Reading a nanobody interface one change at a time

The surface this nanobody covers combines acidic helices with hydrophobic side chains from neighbouring strands and loops. It belongs to a putative Se/S carrier protein-like domain-containing protein from Bacillota.

Target sequence: MEEYGLTTFKSTQFALQGESILKEEKIIFKTIPTPREVSQSCGLALLFGIDDIEEVKNLIEEKRLNIDGLYKYTKENHRAKAEKIL

Starting nanobody: QVQLQESGGGLVQAGGSLRLSCAASGSTDNIIIMGWYRQAPGKEREFVAGIRVGGRAKYADSVKGRFTISRDNAKNTVYLQMNSLKPEDTAVYYCAVLVRNPRAYVFGGYTETIYWGQGTQVTVSS

Co-folded model of the target and the binder:
Amino acid sequence: MEEYGLTTFKSTQFALQGESILKEEKIIFKTIPTPREVSQSCGLALLFGIDDIEEVKNLIEEKRLNIDGLYKYTKENHRAKAEKIL
Amino acid sequence: QVQLQESGGGLVQAGGSLRLSCAASGSTDNIIIMGWYRQAPGKEREFVAGIRVGGRAKYADSVKGRFTISRDNAKNTVYLQMNSLKPEDTAVYYCAVLVRNPRAYVFGGYTETIYWGQGTQVTVSS
């Protein structure tokens, strides 16, 4: 079972800004197409480790990330699940 | 391995100011948080202030408004400006840094290590 944090965005511009912020904060991430398990509003999402969820929440509260949603994203047995946190 | 060199402690009158510095050397690329703890005689070590690589700072309630933490990422140095010092601020102050290293072959996984300085005495006389 693989567990991750996932942020979605309303625009590509917000996603690119998010990449810059996570890099500056030394949070390891991947940019991926928004998974089908999440309501589709923008095509790019940032995937990061489960242990960084609380720090990403802090960045959202500080308005340094402009997100559409924050999720716990799990993968098991070729299936994936997204649980909305914000 | 991270080595920490603290400076700036000493004796000061109540109401006075001190500035603590802590320079990190060695394997510093993955220092995520730099900060300060303190320990008064007979008490447990307590958090004072911390600052993340991106600049977000946190303070213990007892020092808010009086102490200011800052860091220079290029120098791997953290500073604690202590104003309006009180006798209850008397303690040994320890620099601390949190290092996060990515685990090999595990996306998003980290190994965390805390390194501590030797401590510097701050004494505030009434």

Every structure and outcome here is a computed prediction, with no affinity measurement behind it. Residues are numbered sequentially along each chain, without an antibody numbering scheme, and CDR1, CDR2 and CDR3 are the binder's variable loops.

Step 1. The first changes, N101T/R103S/G108L, all lie in CDR3. N101 and R103 have no lasting target contact, and G108 grazes target G49. For binding, is this variant an upgrade or a downgrade? Prediction: an upgrade, and all three changes are carried forward. L108 settles against target Y4, I28, F29, L47 and F48, while binder F107 gives up I28, F29 and F48. T101 and S103 make no steady contact. Leucine covering this hydrophobic patch is the likely reason, though this step does not isolate it.

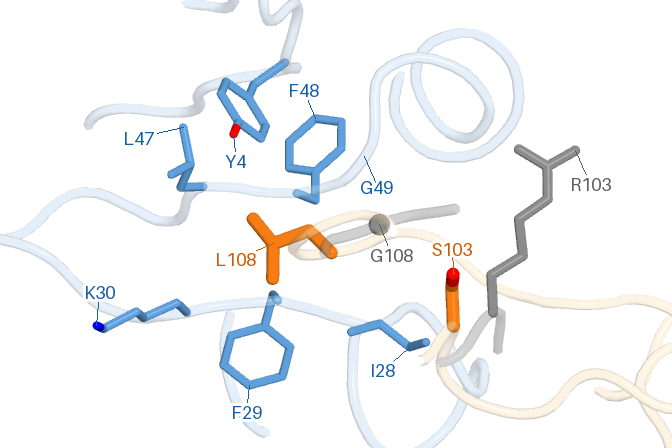
G108L and R103S near target Y4, I28, F29, L47 and F48, with old side chains gray, new ones orange and target residues blue. These views use one predicted model apiece and draw its polar contacts as dashes; the text follows the consensus of the predictions, so the two can differ.

Step 2. CDR3's R100 forms a salt bridge with target D52. Does R100E reduce how well the binder holds on? Prediction: yes, the hold is greatly reduced, and no reliable bound structure emerges. Glutamate probably replaces attraction to D52 with repulsion.

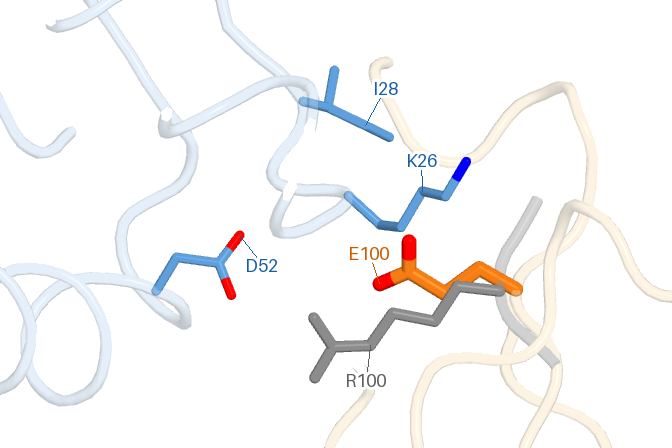
R100E, laid onto the earlier pose, with target K26, I28 and D52.

Step 3. R100P/G109Q alters the same salt-bridging arginine and a CDR3 glycine that brushes target I28. Is binding lost? Prediction: yes, it declines steeply, leaving the binder's position uncertain. Proline removes the charge and restricts the backbone, while glutamine adds bulk, so either could be responsible.

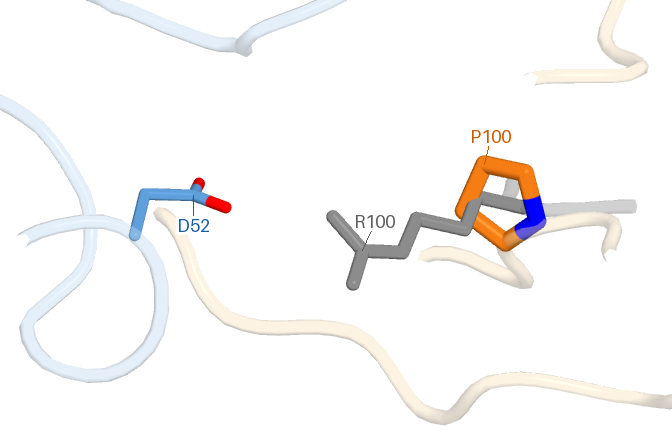
R100P with target D52.

Step 4. CDR2's R56 makes salt bridges to target E55 and E62 and rests against N58, while L108 covers the hydrophobic patch. Does R56S/L108T make this a better binder? Prediction: no, a much worse one, with no dependable placement. Serine cannot pair charges, and threonine is shorter and more polar than leucine. Both losses may matter.

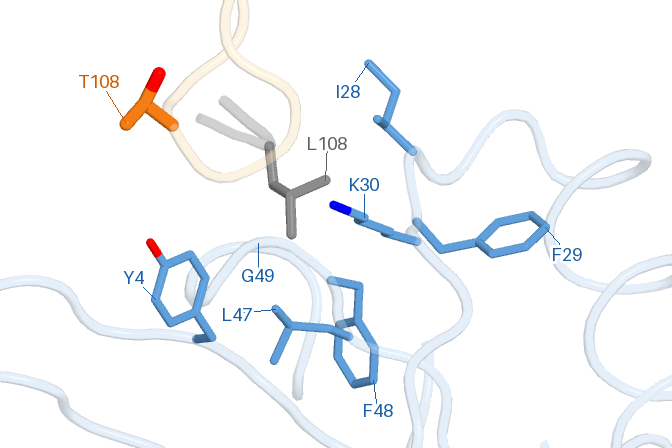
L108T with target Y4, I28, F29, L47 and F48.

Step 5. Y110, in CDR3, lies against target I28. Does Y110F compromise recognition of the target? Prediction: no, recognition is essentially unaffected, and the best design so far keeps tyrosine. F110 contacts target I28 and D52, which suggests that the ring can serve without its hydroxyl.

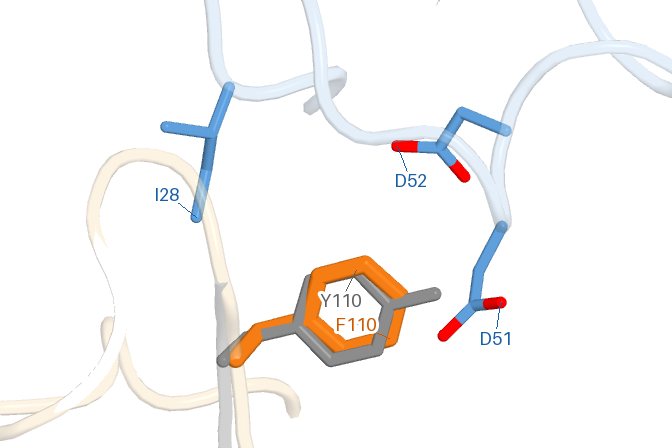
Y110F with target I28, D51 and D52.

Step 6. In CDR2, R52 forms salt bridges with target E25 and E55 and a hydrogen bond to the E25 backbone, while G54 skims E25 and R64. CDR3's F107 leans on target Y4 and K30. Good or bad for binding: R52Y/G54H/F107V? Prediction: very bad, and no convincing complex forms. Losing the arginine's charge is a plausible cause, but crowding by histidine or loss of the phenylalanine ring could contribute.

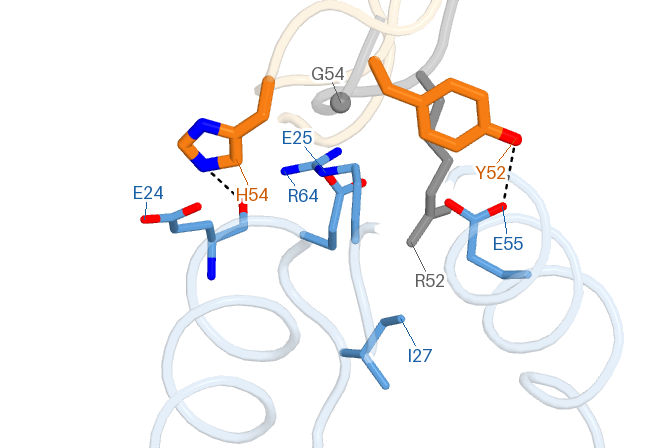
R52Y and G54H with target E24, E25, E55 and R64.

Step 7. CDR1's D29 makes a backbone hydrogen bond to target K26, and Y110 touches target I28. Is D29N/Y110Q an upgrade or a downgrade? Prediction: a large downgrade, without a trustworthy bound structure. Asparagine removes a negative charge near a lysine, and glutamine offers less nonpolar surface than tyrosine. Their effects cannot be separated here.

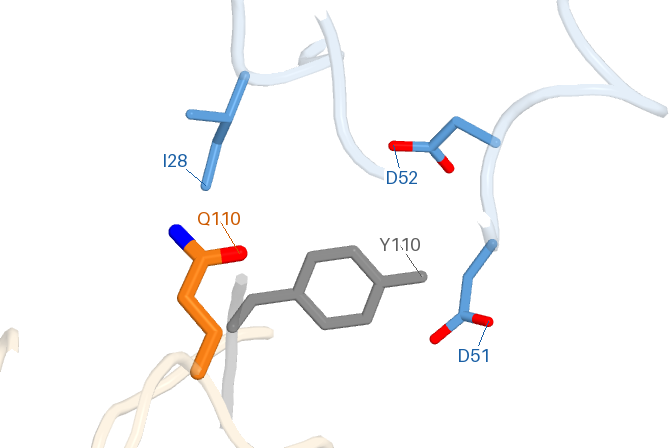
Y110Q, laid onto the earlier pose, with target I28, D51 and D52.

Step 8. Neither S103 nor Y105 in CDR3 keeps steady contact with the target. Does S103L/Y105G loosen the binder's hold? Prediction: no, the hold is about the same, and the changes are not kept. Both positions remain off the interface, which probably explains the tolerance. Elsewhere, binder R100 gains a hydrogen bond to the target's K26 backbone and L108 reaches target K30, with no evident benefit.

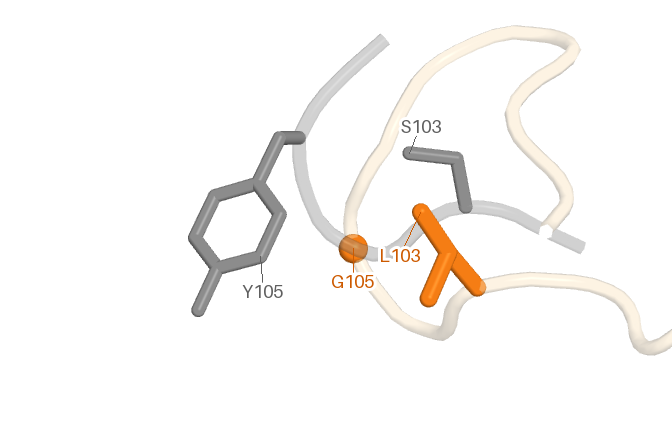
S103L and Y105G, with no target residue close enough to be drawn.

Step 9. G109 only brushes target I28. Is binding lost with G109L? Prediction: yes, binding declines, so glycine stays. L109 grazes target I28 and D51, and binder Y110 gains a hydrogen bond to the I28 backbone. These contacts do not explain the decline; the loop may need glycine's flexibility.

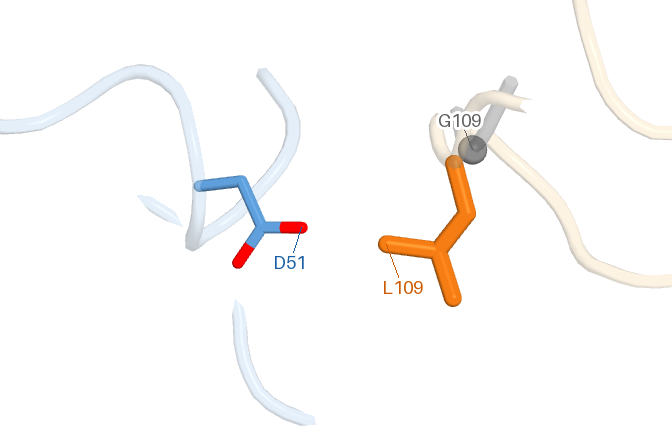
G109L with target D51.

Step 10. Y110 still rests on target I28. Does Y110R make this a better binder? Prediction: no, it is hardly different, and tyrosine is retained. R110 leaves I28, lies against target D51 and forms a salt bridge with D52. The new charge pairing seems to offset the lost hydrophobic contact.

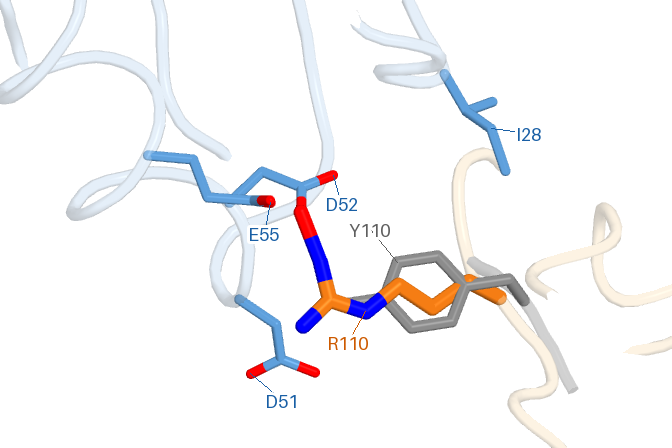
Y110R with target I28, D51, D52 and E55.

Step 11. R100N replaces the arginine paired with target D52 by a neutral amide. Does it compromise recognition? Prediction: yes, severely, and the binder cannot be placed with confidence. Asparagine would not repel D52, so the trouble seems to be the missing positive charge, the shorter reach, or both.

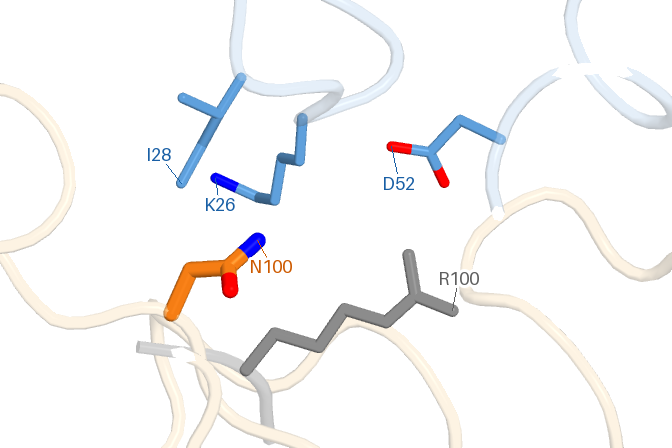
R100N with target K26, I28 and D52.

Step 12. CDR2's V53 sits against target E25 and K26, F107 against target Y4 and K30, and G109 just meets target I28. Good or bad for binding: V53E/F107M/G109L? Prediction: very bad, with no credible bound arrangement. G109L was already unfavorable alone. Placing glutamate beside target E25, or giving up the aromatic ring, may deepen the loss.

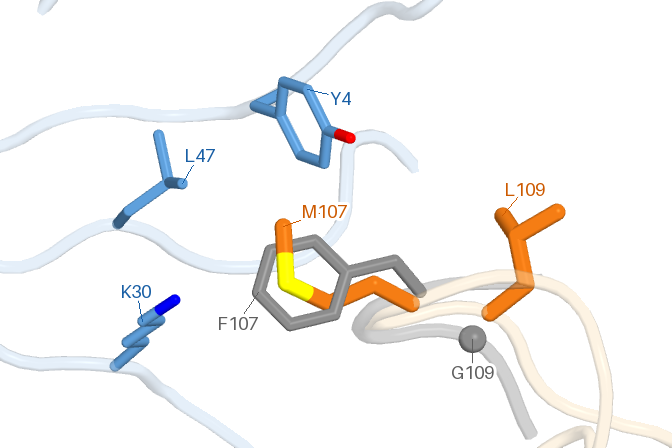
F107M and G109L with target Y4, K30 and L47.

Step 13. V106, in CDR3, has no persistent target contact. Is V106R an upgrade or a downgrade? Prediction: an upgrade, and it joins the best design so far. R106 lightly touches target D51. Binder Y110 gains a hydrogen bond to the target's I28 backbone, while binder P102 loses contact with I28. Attraction to the acidic surface may explain the gain, although no salt bridge appears.

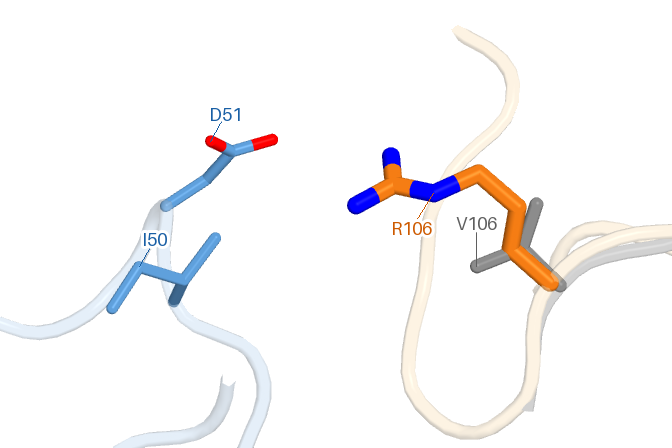
V106R with target I50 and D51.

Step 14. In CDR1, D29 now grazes target K26 and I32 lies against it, while R52 bridges target E25 and E55. Does D29G/I32L/R52L weaken the binder's hold? Prediction: yes, greatly, and no reliable complex is found. Leucine cannot reproduce the arginine's salt bridges, a likely cost, though the CDR1 changes may share the blame.

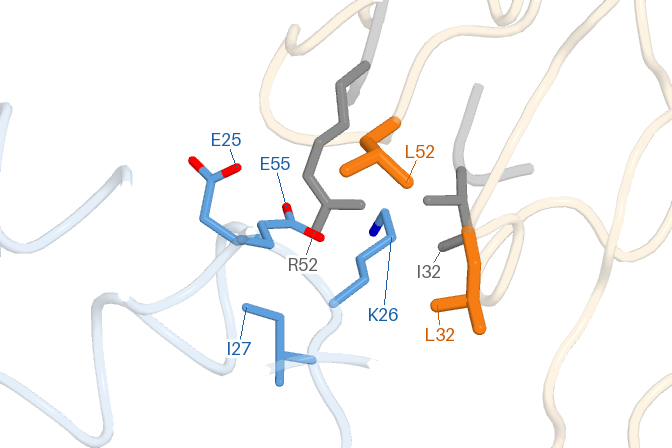
R52L and I32L with target E25, K26, I27 and E55.

Step 15. L108 contacts target Y4, I28, F29, L47 and F48. Is binding lost when L108G restores the original glycine? Prediction: yes, binding declines, and leucine stays. G108 merely skims target I28 and G49. Binder F107 returns to I28 and F29, and P102 to I28, but they apparently cannot compensate. This single change supports crediting leucine in step 1.

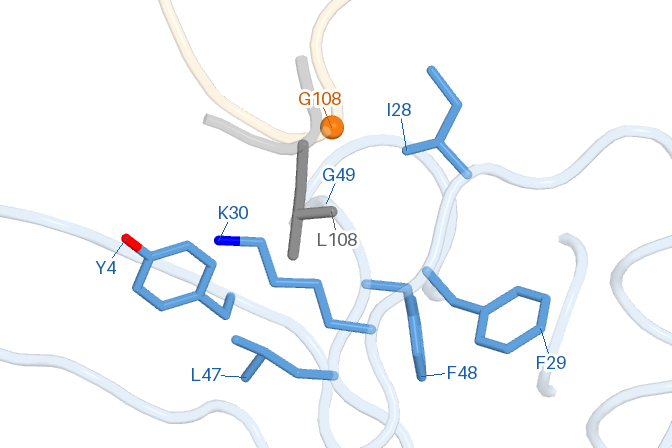
L108G with target Y4, I28, F29, L47, F48 and G49.

Step 16. R52 has its salt bridges to target E25 and E55 and its hydrogen bond to the E25 backbone. Does R52P make this a better binder? Prediction: no, a far worse one, whose position on the target is unresolved. Every variant lacking this arginine fares similarly, which points to its charged contacts, although proline may also distort CDR2.

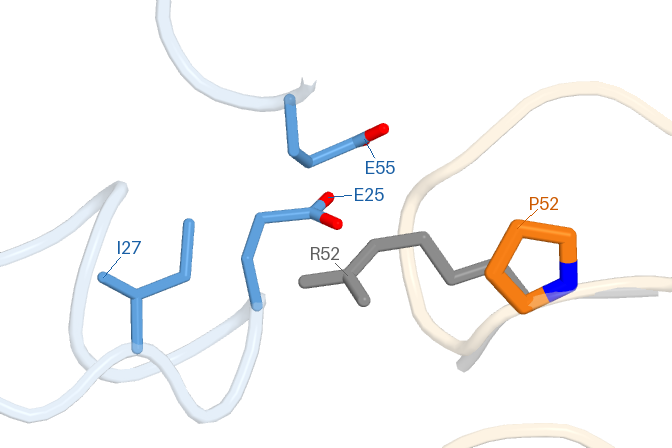
R52P, laid onto the earlier pose, with target E25, I27 and E55.

Step 17. R100 pairs with target D52, and Y105 has no steady target contact. Does R100K/Y105N compromise recognition? Prediction: no, recognition improves, and both changes are kept. K100 only grazes D52 and N105 stays off the interface, so the contacts do not explain the gain, and neither change can claim it alone. Lysine retains the positive charge that glutamate, proline and asparagine lacked, suggesting that charge matters more than this particular salt bridge.

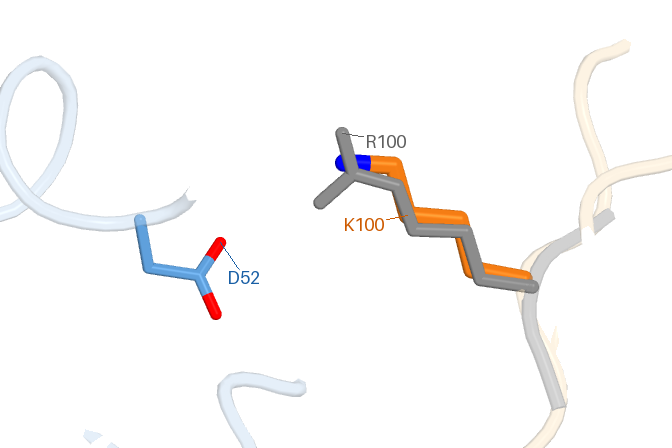
R100K with target D52.

The best design overall comes from step 17 and carries R100K/N101T/R103S/Y105N/V106R/G108L. It is predicted to bind far better than the start, with moderate confidence in the modelled interface.

Final nanobody: QVQLQESGGGLVQAGGSLRLSCAASGSTDNIIIMGWYRQAPGKEREFVAGIRVGGRAKYADSVKGRFTISRDNAKNTVYLQMNSLKPEDTAVYYCAVLVKTPSANRFLGYTETIYWGQGTQVTVSS

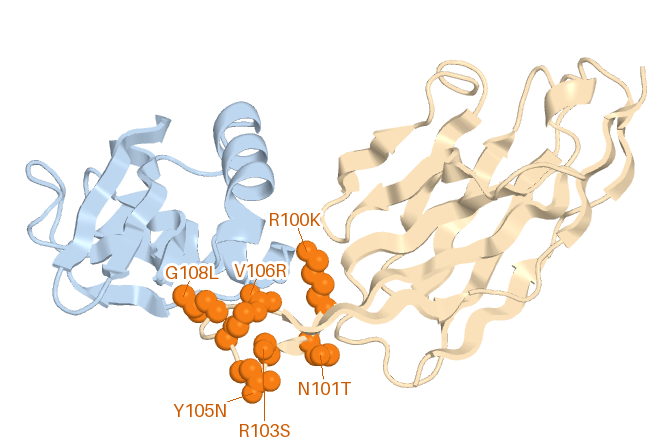
The final complex, with the target pale blue, the binder pale orange and side chains that differ from the start as orange spheres.

For this target, the predictions favor hydrophobic cover alongside positive charge. Binder L108 covers target Y4, I28, F29, L47 and F48, with F107 against Y4 and K30. R52 pairs with target E25 and E55, and R56 with E55 and E62, while D29, I32 and V53 gather around target K26. Of these, only positions 52 and 108 were changed alone, so the case for the others is less direct. Near target D51 and D52, the predictions favor lysine or arginine at binder position 100 and arginine at 106. Position 110 accepts tyrosine, phenylalanine or arginine, and 103 and 105 appear tolerant. They argue against replacing R52, putting a neutral or acidic residue at 100, shrinking L108, or adding bulk at G109.